Mutating a minibinder against a bacterial nucleotidyltransferase domain

The target is a nucleotidyltransferase domain-containing protein from an Omnitrophica bacterium, and the sequence here may be just one domain of it.

Target sequence: MVKTKPQLRAIVKRLVAQLEEKSIFVQKLILFGSYVTGKAEEYSDMDIAVISDSFRGKGILKRQELLGEALYSLGEPIEALGYTVSEYRNIKPASFLSEIISSGKVIYSKN

Starting binder, 91 residues: DEVEEFVEKLLEIVKKGKAEAKGEEEELDEKDPKVKRLVRALKKLGKKNGPEQLEVKAEAFEMLVEMAAKKGPRSSLNVLIQIVEEVLEQQ

In silico complex, binder last:
Amino acid sequence: MVKTKPQLRAIVKRLVAQLEEKSIFVQKLILFGSYVTGKAEEYSDMDIAVISDSFRGKGILKRQELLGEALYSLGEPIEALGYTVSEYRNIKPASFLSEIISSGKVIYSKN
Amino acid sequence: DEVEEFVEKLLEIVKKGKAEAKGEEEELDEKDPKVKRLVRALKKLGKKNGPEQLEVKAEAFEMLVEMAAKKGPRSSLNVLIQIVEEVLEQQ
């Protein structure tokens, strides 16, 4: 059983706030994986790609450290990845990010 | 074949890292799209490298899996896919 739309919106708001508290300023959040394919179970992690220029110049493990710090107090089973806006805009064909974008659902976009 | 041995070695390292983080044995589901994608990326990495480079990369990969396991057991497949694909791009 997946989260309801109000529950998802509340989680997104808290996630963005926690990320901003760690100086990660979010351009987009993309939900992907089992939550989008309809195979999510009650205890499934939410797969979320975080698109942010705050990851510029940071390697993947540093991005994971920052994401982990932001997610620590959130209390939701989220598995997050970090990508830069440049990586998002210059999508390489057949990449993991291209699959995330094509099969995923944008659940937050900064205006 | 050397590519197949490389892929199997790395998948075993991934399984071991996930099992250590959870404190229990964990299998990789071959039908999981994330596992399929990781295997595909590892095969590409294996095909682009000679035997000596494969051994060095396997040692480096083991270190990365151990570091990733310390950051959280549930994030390892997504992060590992991202890492392997980044390495492929640099070649």

The site on the target combines hydrophobic residues (Phe32, Ile60, Leu61, Leu81, Tyr83, Phe96) with acidic ones (Asp45, Asp47, Glu65, Glu79, Glu99). The binder meets it with three helices and a loop. All structures here are modeled, and every verdict on binding is a prediction drawn from those models, not a measurement.

Each mutant alters the binder and is compared with the current lead, initially the starting design.

R74T/S75N leaves predicted binding about the same. The binder's loop trades Arg74's salt bridge to target Asp45 for a threonine resting on target Gln64. Asn75 loses serine's faint touch on target Glu79, while binder Ser76 picks that residue up. The lead stands.

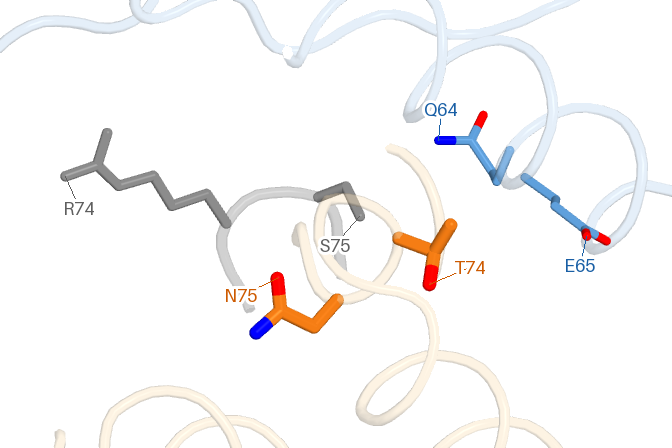
R74T/S75N near target Gln64 and Glu65, with the old binder overlaid on the new pose; old side chains are gray, new ones orange and target residues blue. Throughout, dashed lines are the polar contacts of just the one model drawn; the text counts only contacts that most of the models share.

L64A/S75D is strongly disfavored by the calculation. Binder Leu64 and Ser75 only graze target Leu61 and Glu79, respectively, yet the mutant has no reliable pose. Alanine may weaken the binder's own packing, or aspartate may repel Glu79.

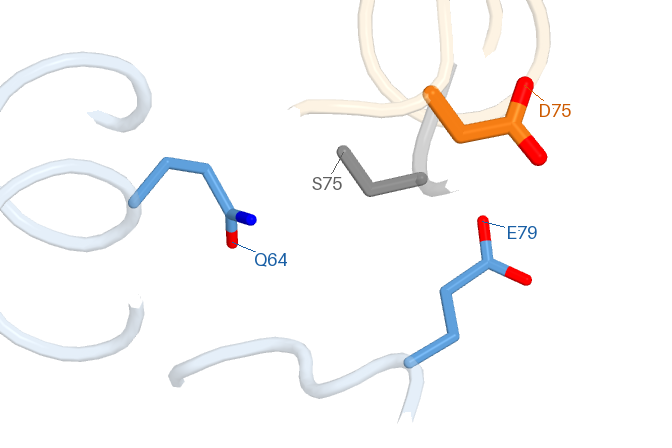
S75D overlaid on the earlier pose, near target Gln64 and Glu79.

R74L/E86M makes little difference in silico, and is not kept. Binder Leu74 gives up the bridge to target Asp45, and Met86 lies against target Ile60 as glutamate does. That bridge looks dispensable, although a new one from binder Arg40 to target Glu99 may compensate.

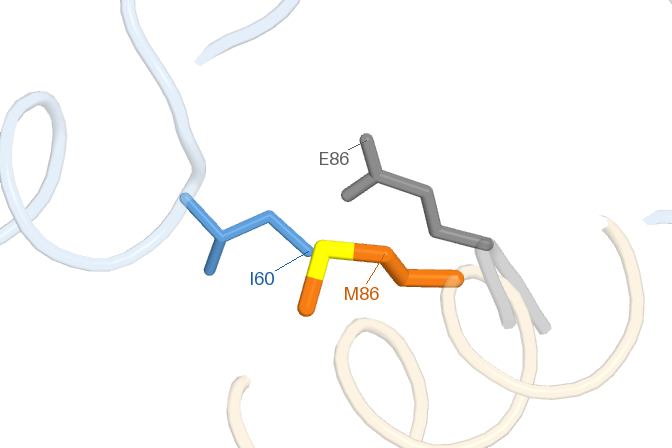
E86M beside target Ile60.

K34E/Q82N is expected to hurt badly. In the lead, binder Lys34 pairs with target Asp47 and Glu79, while Gln82 fits against target Ile60, Leu81 and Tyr83 and hydrogen-bonds to the Gly82 backbone. The mutant cannot be placed with confidence. Charge repulsion and asparagine's shorter reach are both plausible causes.

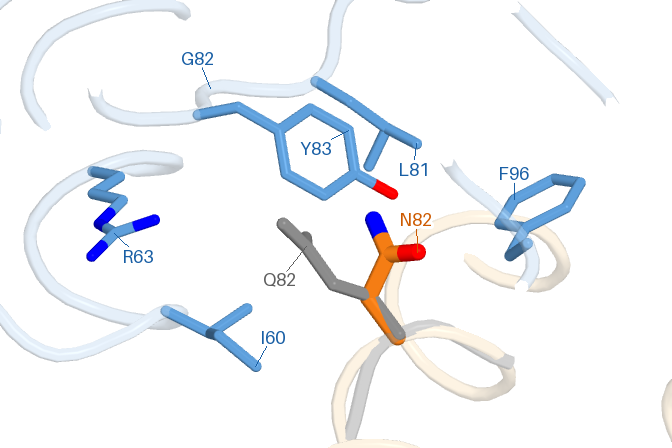
Q82N overlaid on the earlier pose, among target Ile60, Leu81, Gly82 and Tyr83.

Q82D/E85K underperforms in silico. Besides shortening binder Gln82, it replaces Glu85, which hydrogen-bonds to the backbone of target Phe96. The new pose is uncertain, but aspartate lacks glutamine's hydrogen-bond donor and would put a charge among hydrophobic neighbors.

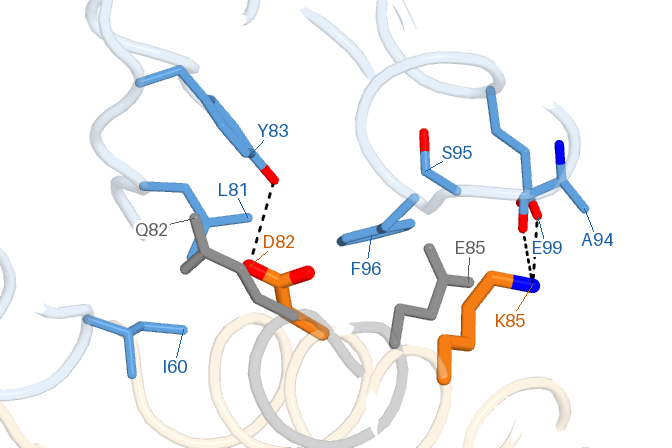
Q82D/E85K with target Ile60, Leu81, Tyr83 and Phe96.

P73L is favored by the calculation and becomes the current lead. Proline has no lasting target contact, whereas leucine reaches from the binder's loop to target Gln64, probably covering more surface. Elsewhere, binder Arg40 gains a salt bridge to target Glu99, and binder Glu89 stops packing against target Lys92.

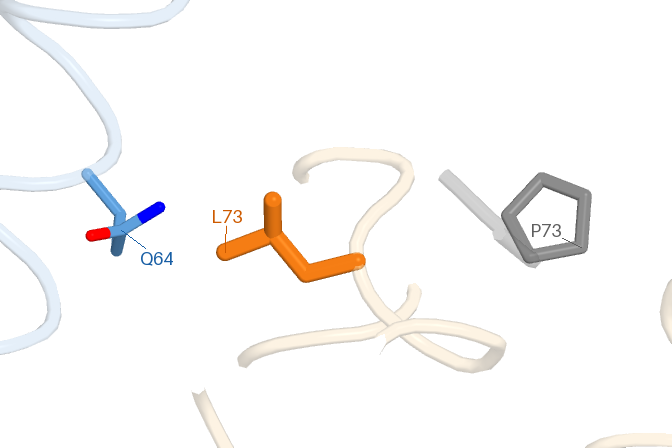
P73L beside target Gln64, with the old binder overlaid on the new pose.

Q82P/E86D is expected to hurt. Binder Pro82 touches target Ile60 and Phe96 but cannot donate the hydrogen bond to target Gly82, and Asp86 loses glutamate's contact with Ile60. The pose shifts, taking binder Asn78 off target Phe32. Proline may also distort the helix.

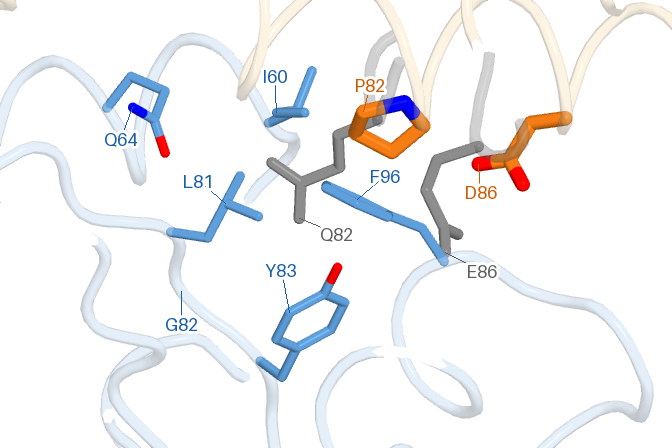
Q82P/E86D with target Ile60, Leu81, Gly82 and Phe96.

M67E/I83L outperforms the current lead in silico and replaces it. Binder Ile83 only brushes target Ile60 and Leu61, but leucine settles against both. Glu67 keeps methionine's contact with Leu61, binder Ala68 joins in, and Glu89 returns to target Lys92. A closer hydrophobic fit is a likely explanation, though neither mutation is tested alone.

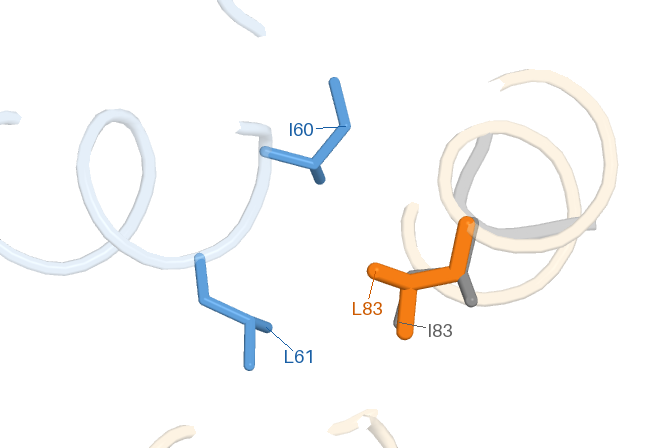
I83L beside target Ile60 and Leu61.

The calculation disfavors L64I/L83A. Binder Ile64 gains contact with target Leu61, but Ala83 is too short to reach that residue and scarcely meets Ile60. Binder Ala68 and Leu73 also slip off Leu61, suggesting a looser patch overall.

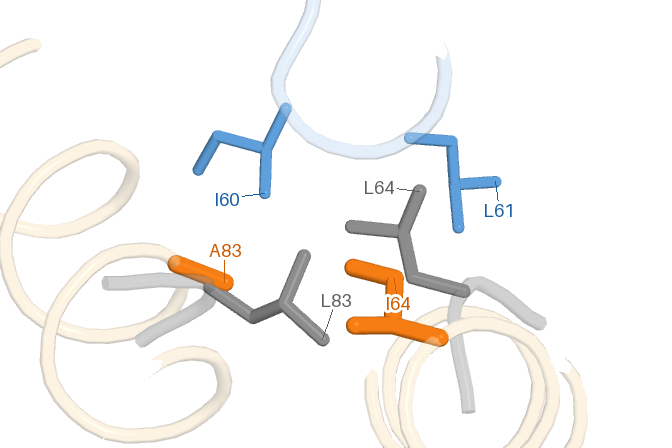
L64I/L83A with target Ile60 and Leu61.

K34R/E67M underperforms in silico. Arginine keeps the charge of binder Lys34 but loses its salt bridges to target Asp47 and Glu79, while Met67 still rests on target Leu61. The lost bridges are the likelier cause, hinting that this spot selects for shape as well as charge.

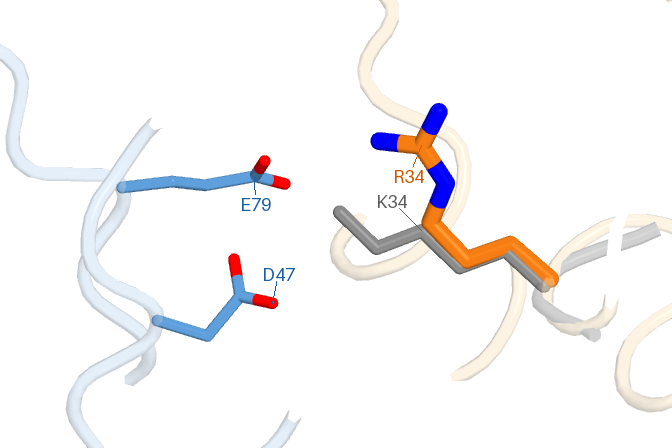
K34R near target Asp47 and Glu79.

L64V is expected to hurt. Both side chains merely skim target Leu61, so the contacts do not explain it. Leucine's size and shape may matter for packing within the binder.

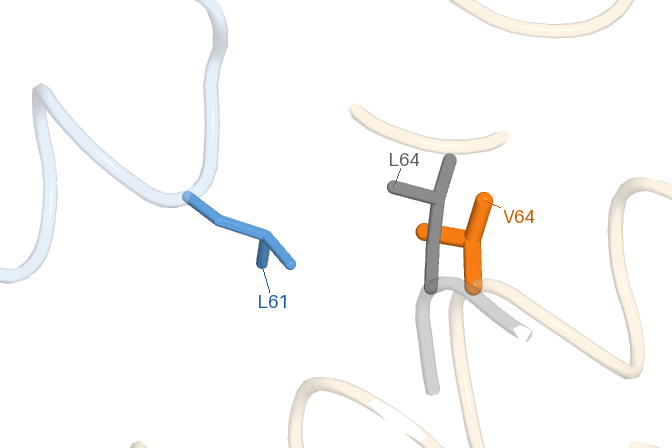
L64V near target Leu61.

R37Q/L64H is disfavored by the calculation. Binder Gln37 stays on target Phe96 but loses arginine's salt bridge to target Glu99, and His64 hardly reaches target Leu61. Since replacing Leu64 alone can be costly, the bridge need not be responsible.

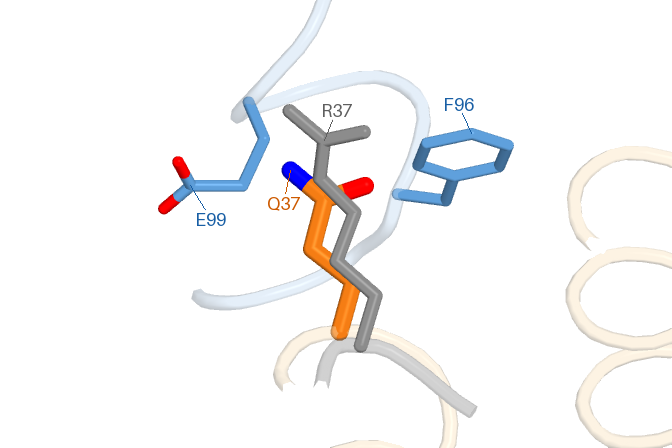
R37Q with target Phe96 and Glu99.

R37K/L83D falls far short of the current lead in silico. Binder Lys37 preserves arginine's contacts with target Phe96 and Glu99. Asp83 still touches target Ile60 but leaves Leu61, as does binder Ala68. A charge pressed against this hydrophobic patch is the likelier problem.

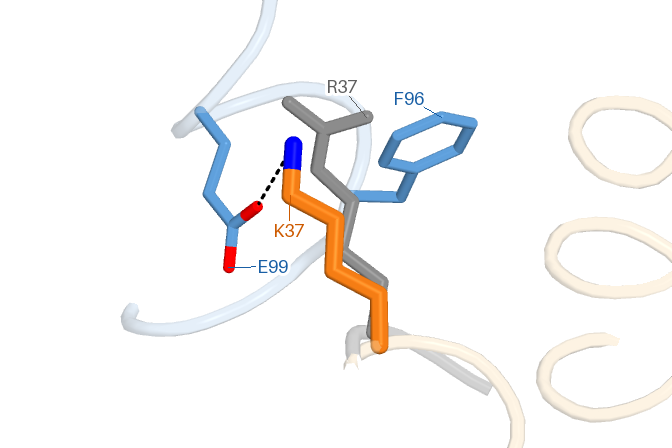
R37K with target Phe96 and Glu99.

Q82Y/E85T is expected to hurt considerably. Binder Tyr82 keeps target Ile60 and Tyr83 but loses Leu81 and the bond to Gly82. Thr85 gives up the backbone bond to target Phe96, which binder Glu86 takes over. Binder Leu83 also lifts off target Ile60 and Leu61, perhaps displaced by the bulky ring.

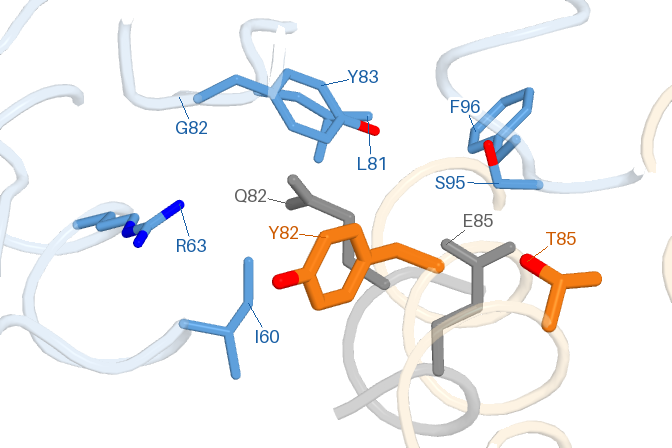
Q82Y/E85T with target Ile60, Gly82, Tyr83 and Phe96.

The calculation strongly disfavors L73S/E85W. In the current lead, binder Leu73 spans target Leu61, Gln64 and Glu65, and serine holds none of them. Trp85 spreads over target Ala94, Ser95 and Phe96 but drops the backbone hydrogen bond. The added aromatic surface apparently cannot make up for these losses.

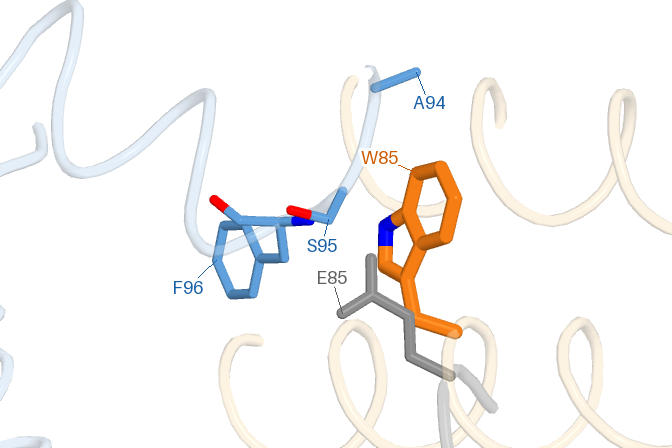
E85W beside target Ala94, Ser95 and Phe96.

N78M/I81Y underperforms in silico. Binder Met78 retains asparagine's packing against target Phe32, Leu81 and Phe96, but not its hydrogen bonds to Asp47 and Glu79. Tyr81 sits on Phe96 as isoleucine does. Those target acids probably need a polar partner, though the tyrosine could share the blame.

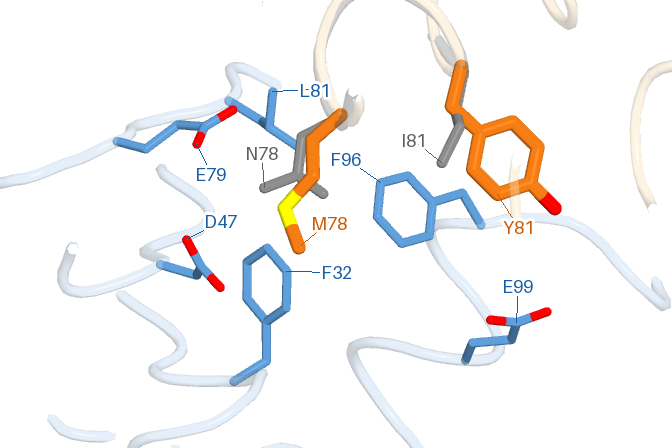
N78M/I81Y with target Phe32, Asp47, Glu79, Leu81 and Phe96.

R37L/S75L is expected to help, and becomes the current lead. Binder Leu37 lies against target Phe96 and Glu99 without arginine's salt bridge, and binder Arg40 gains a hydrogen bond to the backbone of target Ala94. Position 75 has no persistent target contact before or after. Leucine plausibly suits the Phe96 ring, but an indirect contribution from Leu75 remains possible.

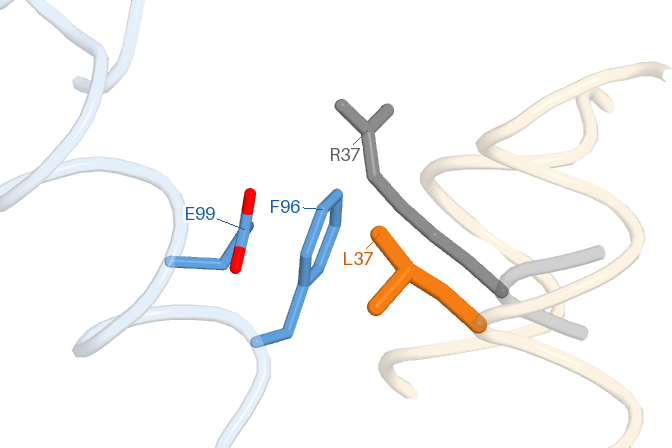
R37L with target Phe96 and Glu99.

A41H/E86S is disfavored by the calculation. Binder His41 makes only glancing contact with target Ala94, Ser95 and Phe96, where alanine makes none. Ser86 loses glutamate's packing on target Gly59 and Ile60 and its hydrogen bond to the Ile60 backbone, probably for lack of reach.

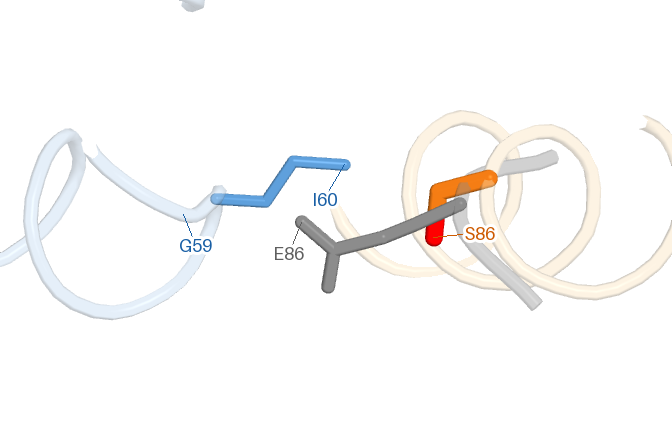
E86S near target Gly59 and Ile60.

A41H/K71R is expected to hurt. Binder Arg71 keeps lysine's packing and salt bridge with target Glu65, and His41 grazes target Ala94 and Phe96. Binder Arg40 loses its bond to Ala94, and Gln82 leaves target Tyr83. Histidine may crowd this edge, although it is never tested alone.

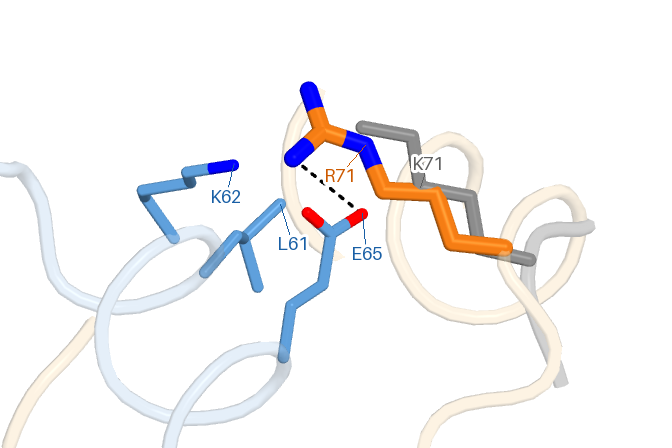
K71R near target Leu61, Lys62 and Glu65.

The best design overall carries R37L/M67E/P73L/S75L/I83L. It far outperforms the starting binder in silico, with a confidently modeled interface.

Final binder: DEVEEFVEKLLEIVKKGKAEAKGEEEELDEKDPKVKLLVRALKKLGKKNGPEQLEVKAEAFEMLVEEAAKKGLRLSLNVLIQLVEEVLEQQ

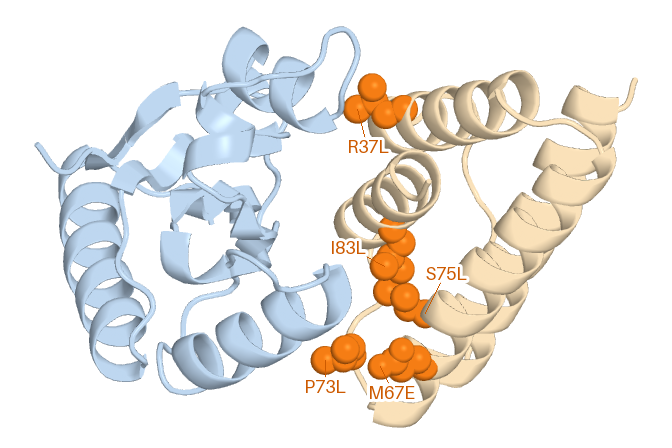
The final complex, with the target pale blue, the binder pale orange and side chains that differ from the start as orange spheres.

The predictions favor a binder that covers the target's hydrophobic patches with well-fitted aliphatic side chains. Target Ile60 and Leu61 are served by leucines at binder positions 83 and 73, and target Phe96 by binder Leu37 and Ile81. Of these, only Leu73's benefit is isolated by a single mutation.

Between the patches, the models prefer specific polar partners: binder Lys34 and Asn78 at target Asp47 and Glu79, and binder Gln82 at the backbone of target Gly82. Binder Glu85 and Glu86 bond to the backbones of target Phe96 and Ile60, though methionine appears tolerable at 86. Binder Lys71 pairs with target Glu65, while the salt bridges from positions 37 and 74 seem optional.

The calculations argue against small or charged residues at binder position 83, serine at 73, short side chains at 86, histidine at 41, and replacing Lys34, Asn78, Gln82 or Glu85, though that evidence comes from paired mutations. They also favor keeping binder Leu64, despite how little of the target it touches.